Recognition of the Sulfurtransferase TusA by a Nanobody

The target was TusA, a sulfurtransferase from Alphaproteobacteria.

Target sequence: MKHRAYVRIMDLEIDALGLLCPLPVLRLRKRMEPLQSGAEVRLIADDPAAIVDVPHFCNESGHSFVGMTEKNGQLEFIIRKG

Starting nanobody (VHH): EVQLVESGGGVVQPGGSLRLSCAASGFTLKYYVMEWVRQAPGKGPEWVSSIDADGSTTLYADSVKGRFTISRDNSKNTLYLQMNSLRPEDTALYYCARGDGNLSPEGSLNFDYSSQGTLVTVSS

Predicted complex (target, then binder):
Amino acid sequence: MKHRAYVRIMDLEIDALGLLCPLPVLRLRKRMEPLQSGAEVRLIADDPAAIVDVPHFCNESGHSFVGMTEKNGQLEFIIRKG
Amino acid sequence: EVQLVESGGGVVQPGGSLRLSCAASGFTLKYYVMEWVRQAPGKGPEWVSSIDADGSTTLYADSVKGRFTISRDNSKNTLYLQMNSLRPEDTALYYCARGDGNLSPEGSLNFDYSSQGTLVTVSS
């Protein structure tokens, strides 16, 4: 069991494995368009450029970059729609 | 190698203040949720506070709201906890932790790395 008392449920999970810059962010932007403000999104990617690109997209688009996790060559980003 | 090294603990009287610092190395702080956790003598770990990667959202346990302030200085790769109006029940080992990307309004003990801890004693 993780250290938390419960597992957080995301409003949307986006698989961007195998996609290279700029495709993970383009998919993220497209998939976020219909979401309500405050919605939480998990993006899974393996292109290292996403480490810079995802926070940058959030800043330019007015979304919150909550954080990332790195495991087994995969990157997981949590974003909150602004 | 990921390392978190905290400092600033000590003995203070009730009503006093302390500022804890947590220096990160081996990773870039600005990409991660960071947390403070405490463990009082004879008790399990208790989540204290979290801050998201860009600093836009901070969360606090009800027991510390209004008294503690979490902050980060990403340019110094350092996390802080300002503790004011300290009470005897705040006595604990305090440690910082790197969150696993999940941020919850009710608090969290989700982390993948933590520091060893610094003792805060609020002496009666």
């Amino acid at each position: 069991m993780k250290h938390r008392a419960y597992v957080r449920i995301m409003d949307l999970e986006i698989d961007a494995l195998g996609l290279l810059c700029p495709l993970p962010v383009l998919r993220l932007r497209k998939r976020m368009e219909p979401l309500q403000s405050g919605a939480e999104v998990r993006l899974i990617a393996d292109d290292p450029a996403a480490i810079v690109d995802v926070p940058h997209f959030c800043n330019e688009s007015g979304h919150s970059f909550v954080g990332m996790t790195e495991k087994n060559g995969q990157l997981e980003f949590i974003i909150r729609k602004g | 190698e990921v390392q978190l090294v905290e400092s600033g603990g000590g003995v203070v009287q009730p009503g006093g203040s302390l500022r804890l610092s947590c220096a990160a190395s081996g990773f870039t702080l600005k990409y991660y949720v960071m947390e403070w956790v405490r463990q009082a003598p004879g008790k399990g770990p208790e989540w204290v506070s979290s801050i998201d990667a860009d600093g836009s959202t901070t969360l606090y346990a009800d027991s510390v709201k209004g008294r503690f302030t979490i902050s980060r200085d990403n340019s110094k790769n350092t996390l802080y906890l300002q503790m004011n109006s300290l009470r005897p029940e705040d006595t604990a080992l305090y440690y910082c932790a790197r969150g696993d990307g999940n941020l919850s309004p009710e608090g969290s003990l989700n982390f993948d790395y933590s520091s060893q801890g610094t003792l805060v004693t609020v002496s009666s």

All structures, and all judgments of whether a swap helped, harmed or preserved binding, were computed rather than measured. Residues are numbered sequentially along each chain, not by an antibody scheme, and every swap was in the binder.

The starting design sat against a target strand that included Phe65, Val66, Met68 and Thr69. In the binder's CDR1, Tyr31 lay against target Phe65 and Met68 and the helical residues Ile51 and Pro55, and shared a backbone hydrogen bond with Met68. Binder Tyr32 touched target Met68, and binder Val33 touched target Val66. From CDR2, Asp52, Ala53 and Asp54 gathered around target Phe65 and Val66, while Thr57 hydrogen-bonded to target Arg80. A later stretch of the binder, Asp100 to Phe111, reached the target's Val66, Thr69 and N-terminal residues.

1. Asp100Arg was predicted to weaken binding. The aspartate had hydrogen-bonded through its backbone to target Thr69, whereas the arginine design could not be placed reliably on the target. The contacts therefore offered no explanation, and the starting design was retained.

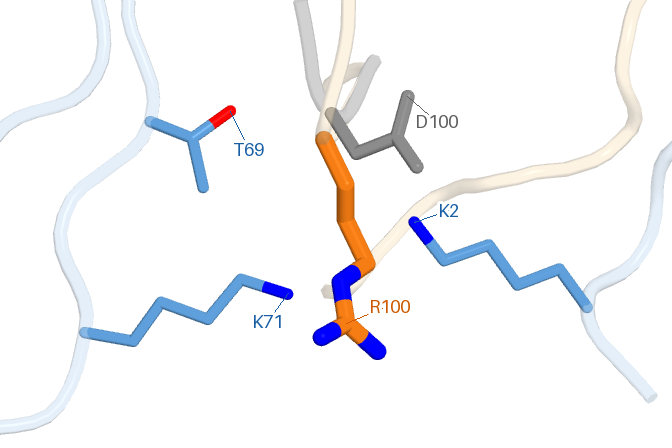
Asp100Arg laid onto the earlier pose near target Lys2, Thr69 and Lys71, with the old side chain gray, the new one orange and target residues blue. The close-ups each come from a single predicted structure, whose polar contacts are dashed; the text follows the consensus of the predictions, so the two can differ.

2. Val33Ala, in CDR1, gave a poorer predicted binder and was dropped. Valine had rested against target Val66, and with alanine the binder's position became uncertain. That small hydrophobic contact may have mattered in this particular setting.

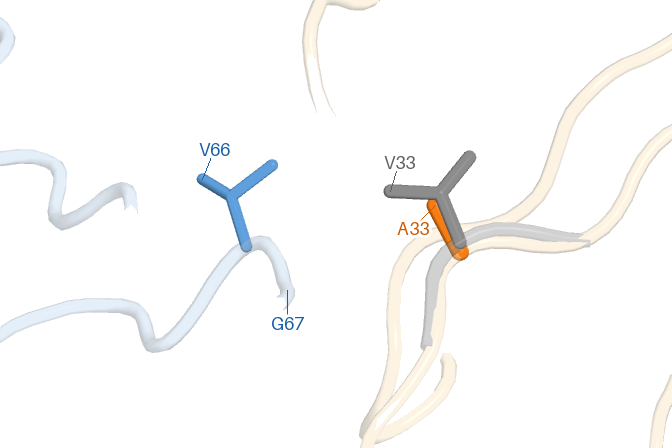
Val33Ala superimposed on the earlier pose, with target Val66 and Gly67.

3. With Tyr31Phe, the nanobody was less likely to bind, by the model. Tyrosine had spanned the target's helix and strand, and no dependable arrangement emerged for phenylalanine. Since the swap removed only a hydroxyl, that group may have been useful, although no hydrogen bond had been seen for it.

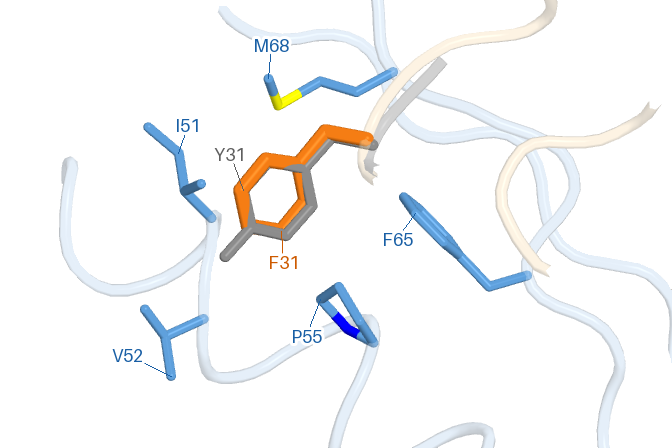
Tyr31Phe among target Ile51, Val52, Pro55, Phe65 and Met68.

4. Ala53Leu was predicted to destabilize the complex. This CDR2 alanine had touched target Phe65 and paired its backbone with target Val66. The leucine design had no well-defined placement, perhaps because so close an approach of backbones left little room for a larger side chain.

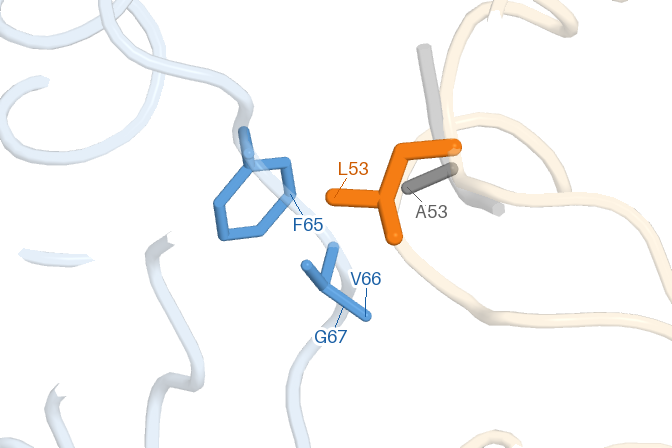
Ala53Leu overlaid on the earlier pose, beside target Phe65, Val66 and Gly67.

5. Tyr32Arg made a poorer predicted binder, leaving the starting design as the best design so far. The ring had lain against target Met68, while the arginine's contacts could not be established. Aromatic faces suit methionine, and a flexible, charged side chain was probably a poor substitute.

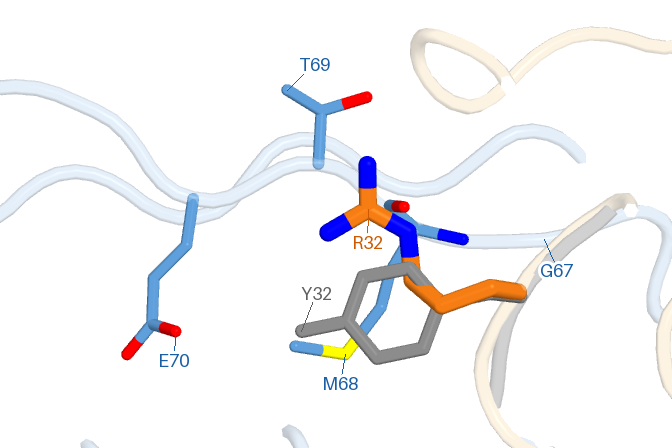
Tyr32Arg laid onto the earlier pose, with target Gly67, Met68, Thr69 and Glu70.

6. Asp52Thr was predicted to strengthen binding and was carried forward. Both residues touched target Val66, but threonine offered a methyl group and no charge, plausibly a better match for that nonpolar neighbour. Nearby, binder Asp54 gained packing and a backbone-to-backbone hydrogen bond with target Phe65, while binder Ser104 lost its contact with target Tyr6.

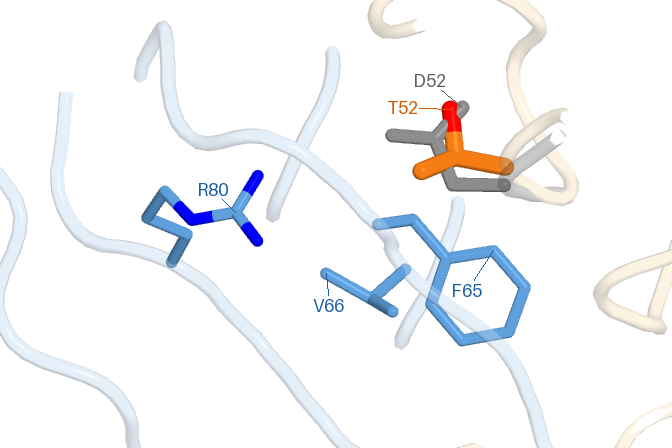
Asp52Thr with target Phe65, Val66 and Arg80.

7. Asp54Leu was predicted to weaken binding greatly. Aspartate had engaged target Phe65 through packing, backbone pairing and a hydrogen bond from its side chain to the target backbone. Leucine could not supply that last bond, which may explain why the design found no reliable position.

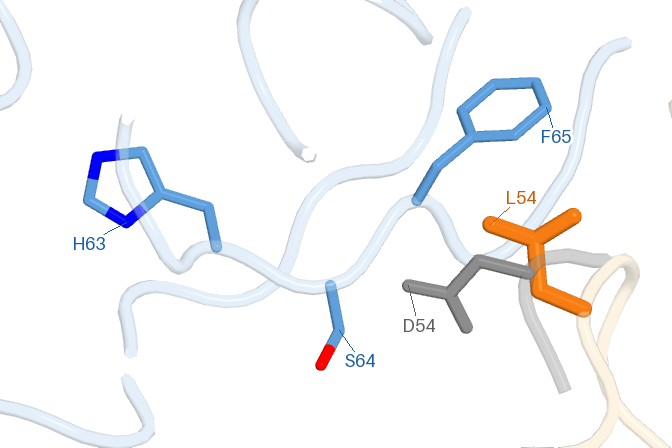
Asp54Leu beside target His63, Ser64 and Phe65.

8. Thr57Glu + Asp100Arg produced a better predicted binder, which became the best design so far. Binder Thr57 had by then only grazed target Arg80, whereas the longer, negatively charged glutamate lay against it and formed a salt bridge. Binder Arg100 merely brushed target Thr69, without the earlier backbone hydrogen bond. The nanobody shifted, and its Leu103 left target Val66. The salt bridge was a plausible source of the gain, especially as Asp100Arg had fared poorly before, but neither swap was tested alone in this background.

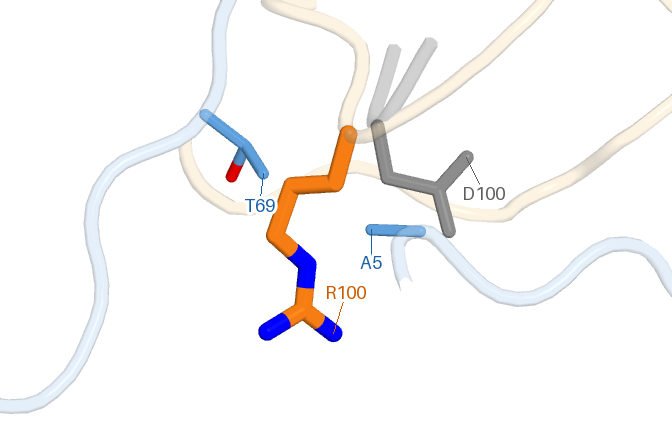
Asp100Arg with target Ala5 and Thr69.

9. Asn102Phe left predicted binding essentially unchanged and was not kept. Asparagine had been in marginal contact with target Arg8, Val66 and Ile78, and phenylalanine settled against Ile78. An added hydrophobic contact thus brought no evident benefit.

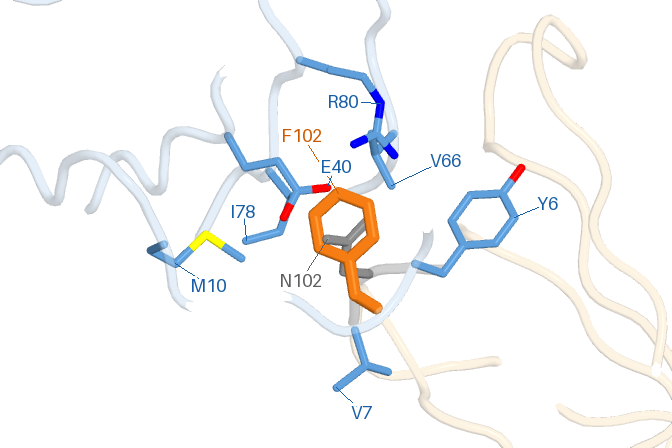
Asn102Phe amid target Tyr6, Val7, Met10, Glu40, Val66, Ile78 and Arg80.

10. Val33Ala, tried again, was now predicted to stabilize the complex and was retained. Valine's packing against target Val66 gave way to glancing contacts with Val66 and Gly67, which did not explain the gain. The intervening swaps and the shift in pose may have made a smaller residue preferable. The same swap could evidently have opposite predicted effects in different backgrounds.

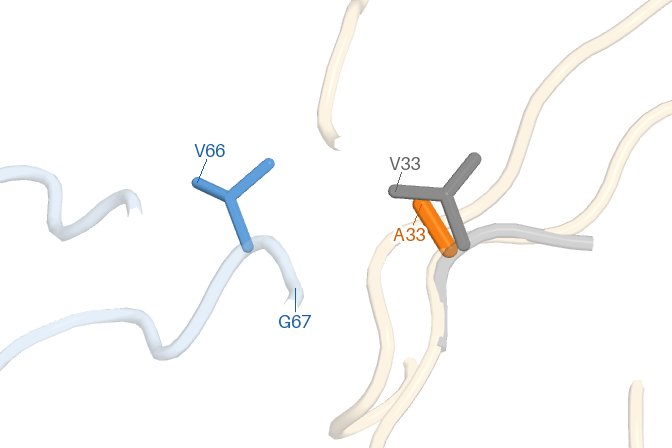
Val33Ala next to target Val66 and Gly67.

11. Tyr32Asp made binding far less likely, by the model. The tyrosine had covered target Met68, and the aspartate design could not be positioned with any certainty. As with arginine, a charged group apparently could not replace the ring against this nonpolar side chain.

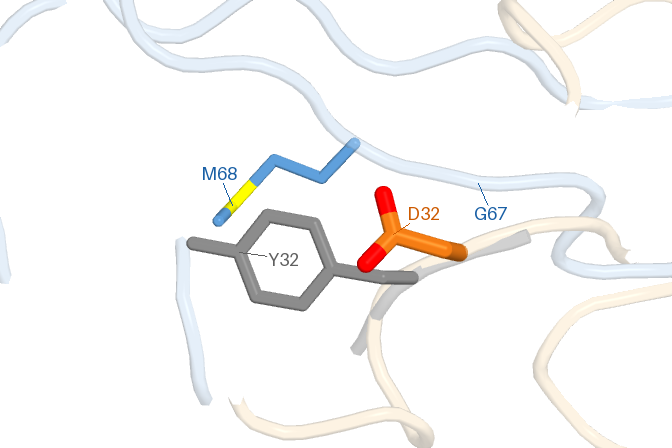
Tyr32Asp with target Gly67 and Met68.

12. Pro105Gly was predicted to strengthen binding and joined the best design so far. Neither residue made lasting contact with the target, but the pose moved. Binder Gly101 gained a backbone hydrogen bond with target Met68, and binder Asn102 and Leu103 came to rest on target Ile78 and Val66, respectively. Replacing rigid proline with flexible glycine probably let the preceding residues fit more closely.

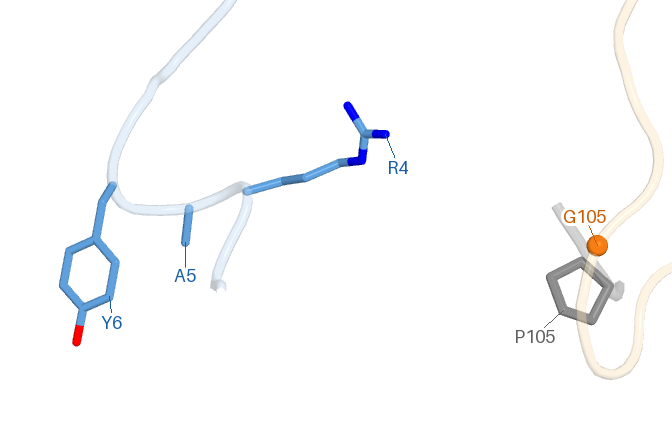
Pro105Gly shown with target Arg4, Ala5 and Tyr6.

13. Tyr32Val yielded a much poorer predicted binder. Where tyrosine had pressed against target Met68, valine only skimmed target Val66, Gly67 and Met68. Binder Tyr31 lost target Pro55, and binder Gly101 lost its bond to Met68, although binder Glu57 gained contact with target Ser64. Hydrophobicity alone seemed insufficient: all three replacements at this position suggested a need for the ring's reach and breadth.

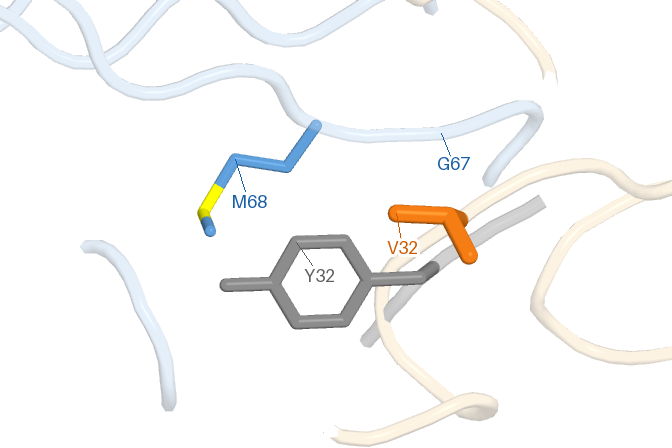
Tyr32Val beside target Gly67 and Met68.

14. Arg100Leu + Gly101Asp was predicted to destabilize the complex severely. Arginine's packing on target Thr69 and glycine's backbone bond to target Met68 were both lost. Leucine only brushed target Thr69 and Ile78, aspartate only brushed target Tyr6 and Arg8, and binder Asn102 came away from Ile78. A side chain at position 101 may have disturbed the local backbone, but the effects of the two swaps could not be separated.

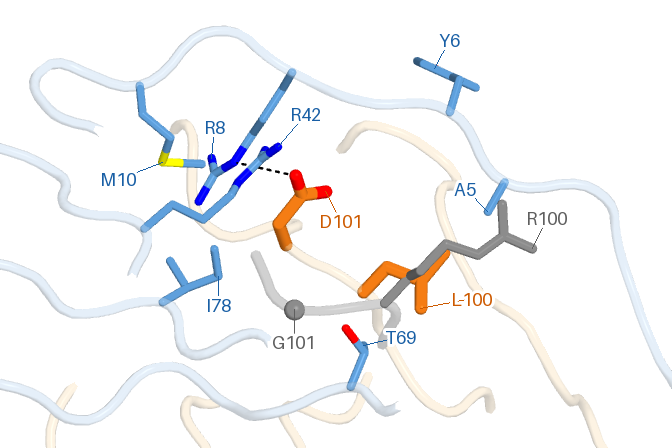
Arg100Leu + Gly101Asp, with the old binder laid onto the new pose, near target Ala5, Tyr6, Arg8, Met10, Arg42, Thr69 and Ile78.

15. Gly101Leu was predicted to weaken binding sharply. Leucine packed against target Met68, Thr69, Glu76 and Ile78, and in the shifted pose binder Pro45 met target Met1. However, the backbone bond to Met68 disappeared, as did the contact of binder Asn102 with Ile78. The close backbone approach that glycine allowed appeared to be worth more than the added packing.

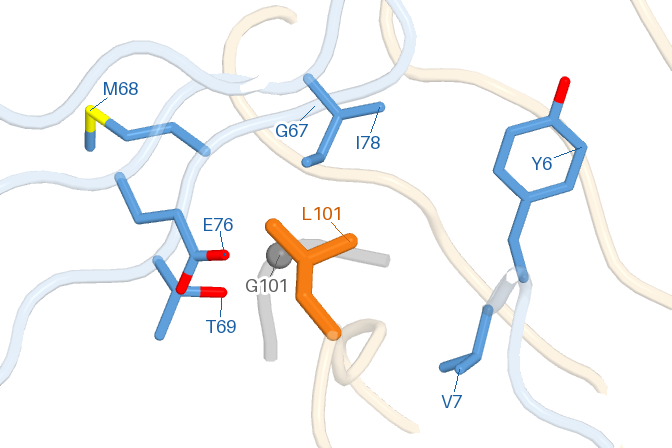
Gly101Leu, with the old binder laid onto the new pose, among target Tyr6, Val7, Gly67, Met68, Thr69, Glu76 and Ile78.

16. The Thr52Ile design was much less likely to bind, by the model. Isoleucine still touched target Val66, but the nanobody moved. Its Ser56 lost a hydrogen bond to target Ser64, its Glu57 stopped packing against target Arg80, and its Gly101 bonded to target Thr69 instead of Met68. Taken with the original aspartate, this suggested that position 52 suited an uncharged residue of modest size, with threonine's hydroxyl possibly contributing.

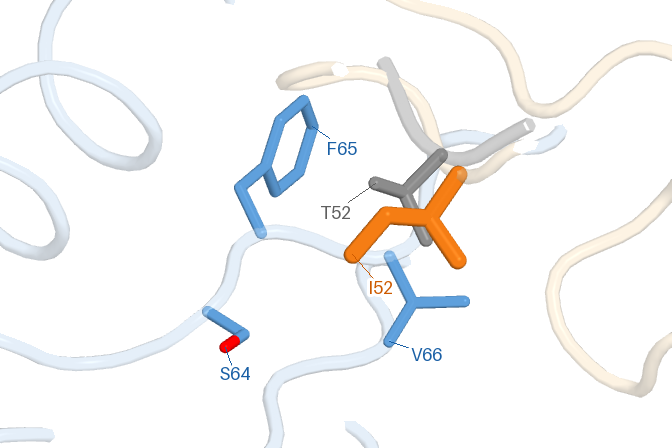
Thr52Ile with target Ser64, Phe65 and Val66.

17. Tyr31Val + Asp54Lys gave a far poorer predicted binder, with no trustworthy placement. It removed both the ring that had touched target Ile51, Pro55 and Met68 and the aspartate that had fitted against target Ser64 and Phe65. Valine's shorter reach, lysine's inability to accept a side-chain hydrogen bond, or both could have been responsible.

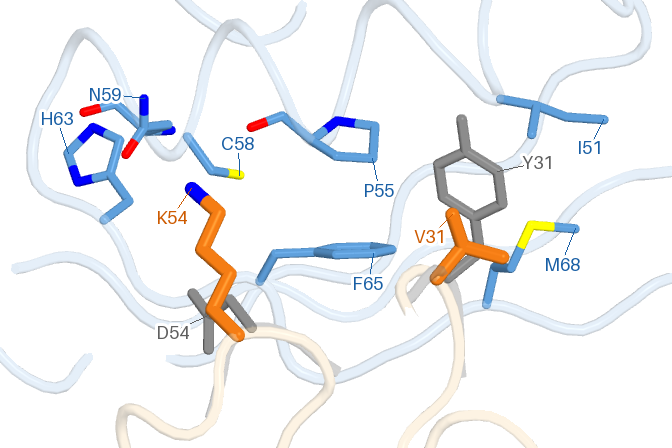
Tyr31Val + Asp54Lys overlaid on the earlier pose, with target Ile51, Pro55, Cys58, Asn59, His63, Phe65 and Met68.

18. Lys30Gly + Thr52Ile was predicted to destabilize the complex greatly. Position 30, in CDR1, hardly reached target Phe65 before or after, and isoleucine kept the contact with target Val66. Binder Ser56 and Glu57 lost their hydrogen bonds to target Ser64, and Glu57 its packing on target Arg80, while binder Gly101 gained a bond to target Thr69. The result resembled that of Thr52Ile alone, so Lys30Gly provided no rescue, and its own effect remained unknown.

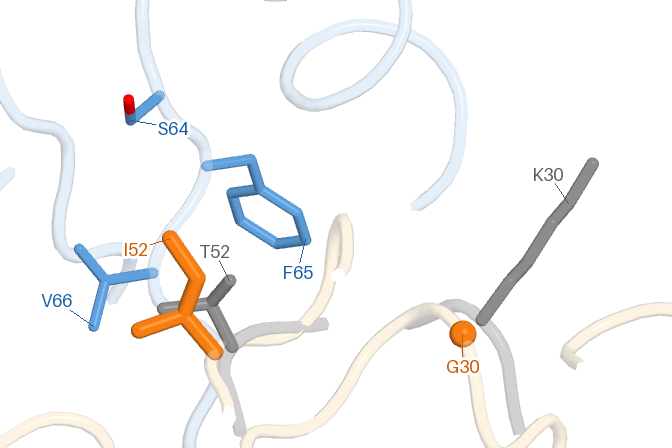
Lys30Gly + Thr52Ile with target Ser64, Phe65 and Val66.

The best design overall was design 12, which carried Val33Ala + Asp52Thr + Thr57Glu + Asp100Arg + Pro105Gly. It was a far better predicted binder than the starting design, and its interface was modelled with confidence.

Final sequence: EVQLVESGGGVVQPGGSLRLSCAASGFTLKYYAMEWVRQAPGKGPEWVSSITADGSETLYADSVKGRFTISRDNSKNTLYLQMNSLRPEDTALYYCARGRGNLSGEGSLNFDYSSQGTLVTVSS

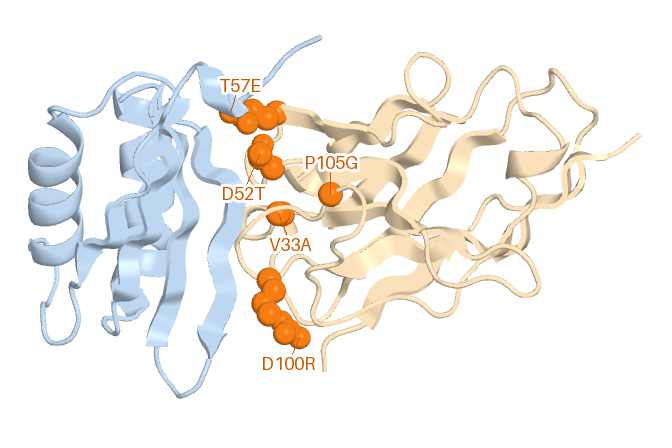
The whole final complex, with the target pale blue, the binder pale orange and the side chains that differ from the start as orange spheres.

The predictions favored a binder that followed the target strand from Ser64 to Thr69, hydrogen-bonding to its backbone through binder positions 31, 53, 54 and 101. In CDR1, they favored tyrosine at 31, reaching the target helix, and tyrosine at 32, against target Met68. In CDR2, they preferred a compact, uncharged threonine at 52 against target Val66, a small alanine at 53, and an aspartate at 54 able to bond to the backbone of target Phe65. Binder Ser56 and Glu57 completed this edge by bonding to target Ser64, with the glutamate also forming a salt bridge to target Arg80.

Farther along the binder, the model favored glycine at 101 and 105, apparently for close approach and flexibility, with Arg100, Asn102 and Leu103 resting on target Thr69, Ile78 and Val66. Alanine at binder position 33 was preferred only after other swaps were in place. The changes to avoid, by these predictions, were replacing either CDR1 tyrosine, removing the aspartate at 54, and adding hydrophobic bulk at 52, 53 or 101, even where that bulk made new contacts.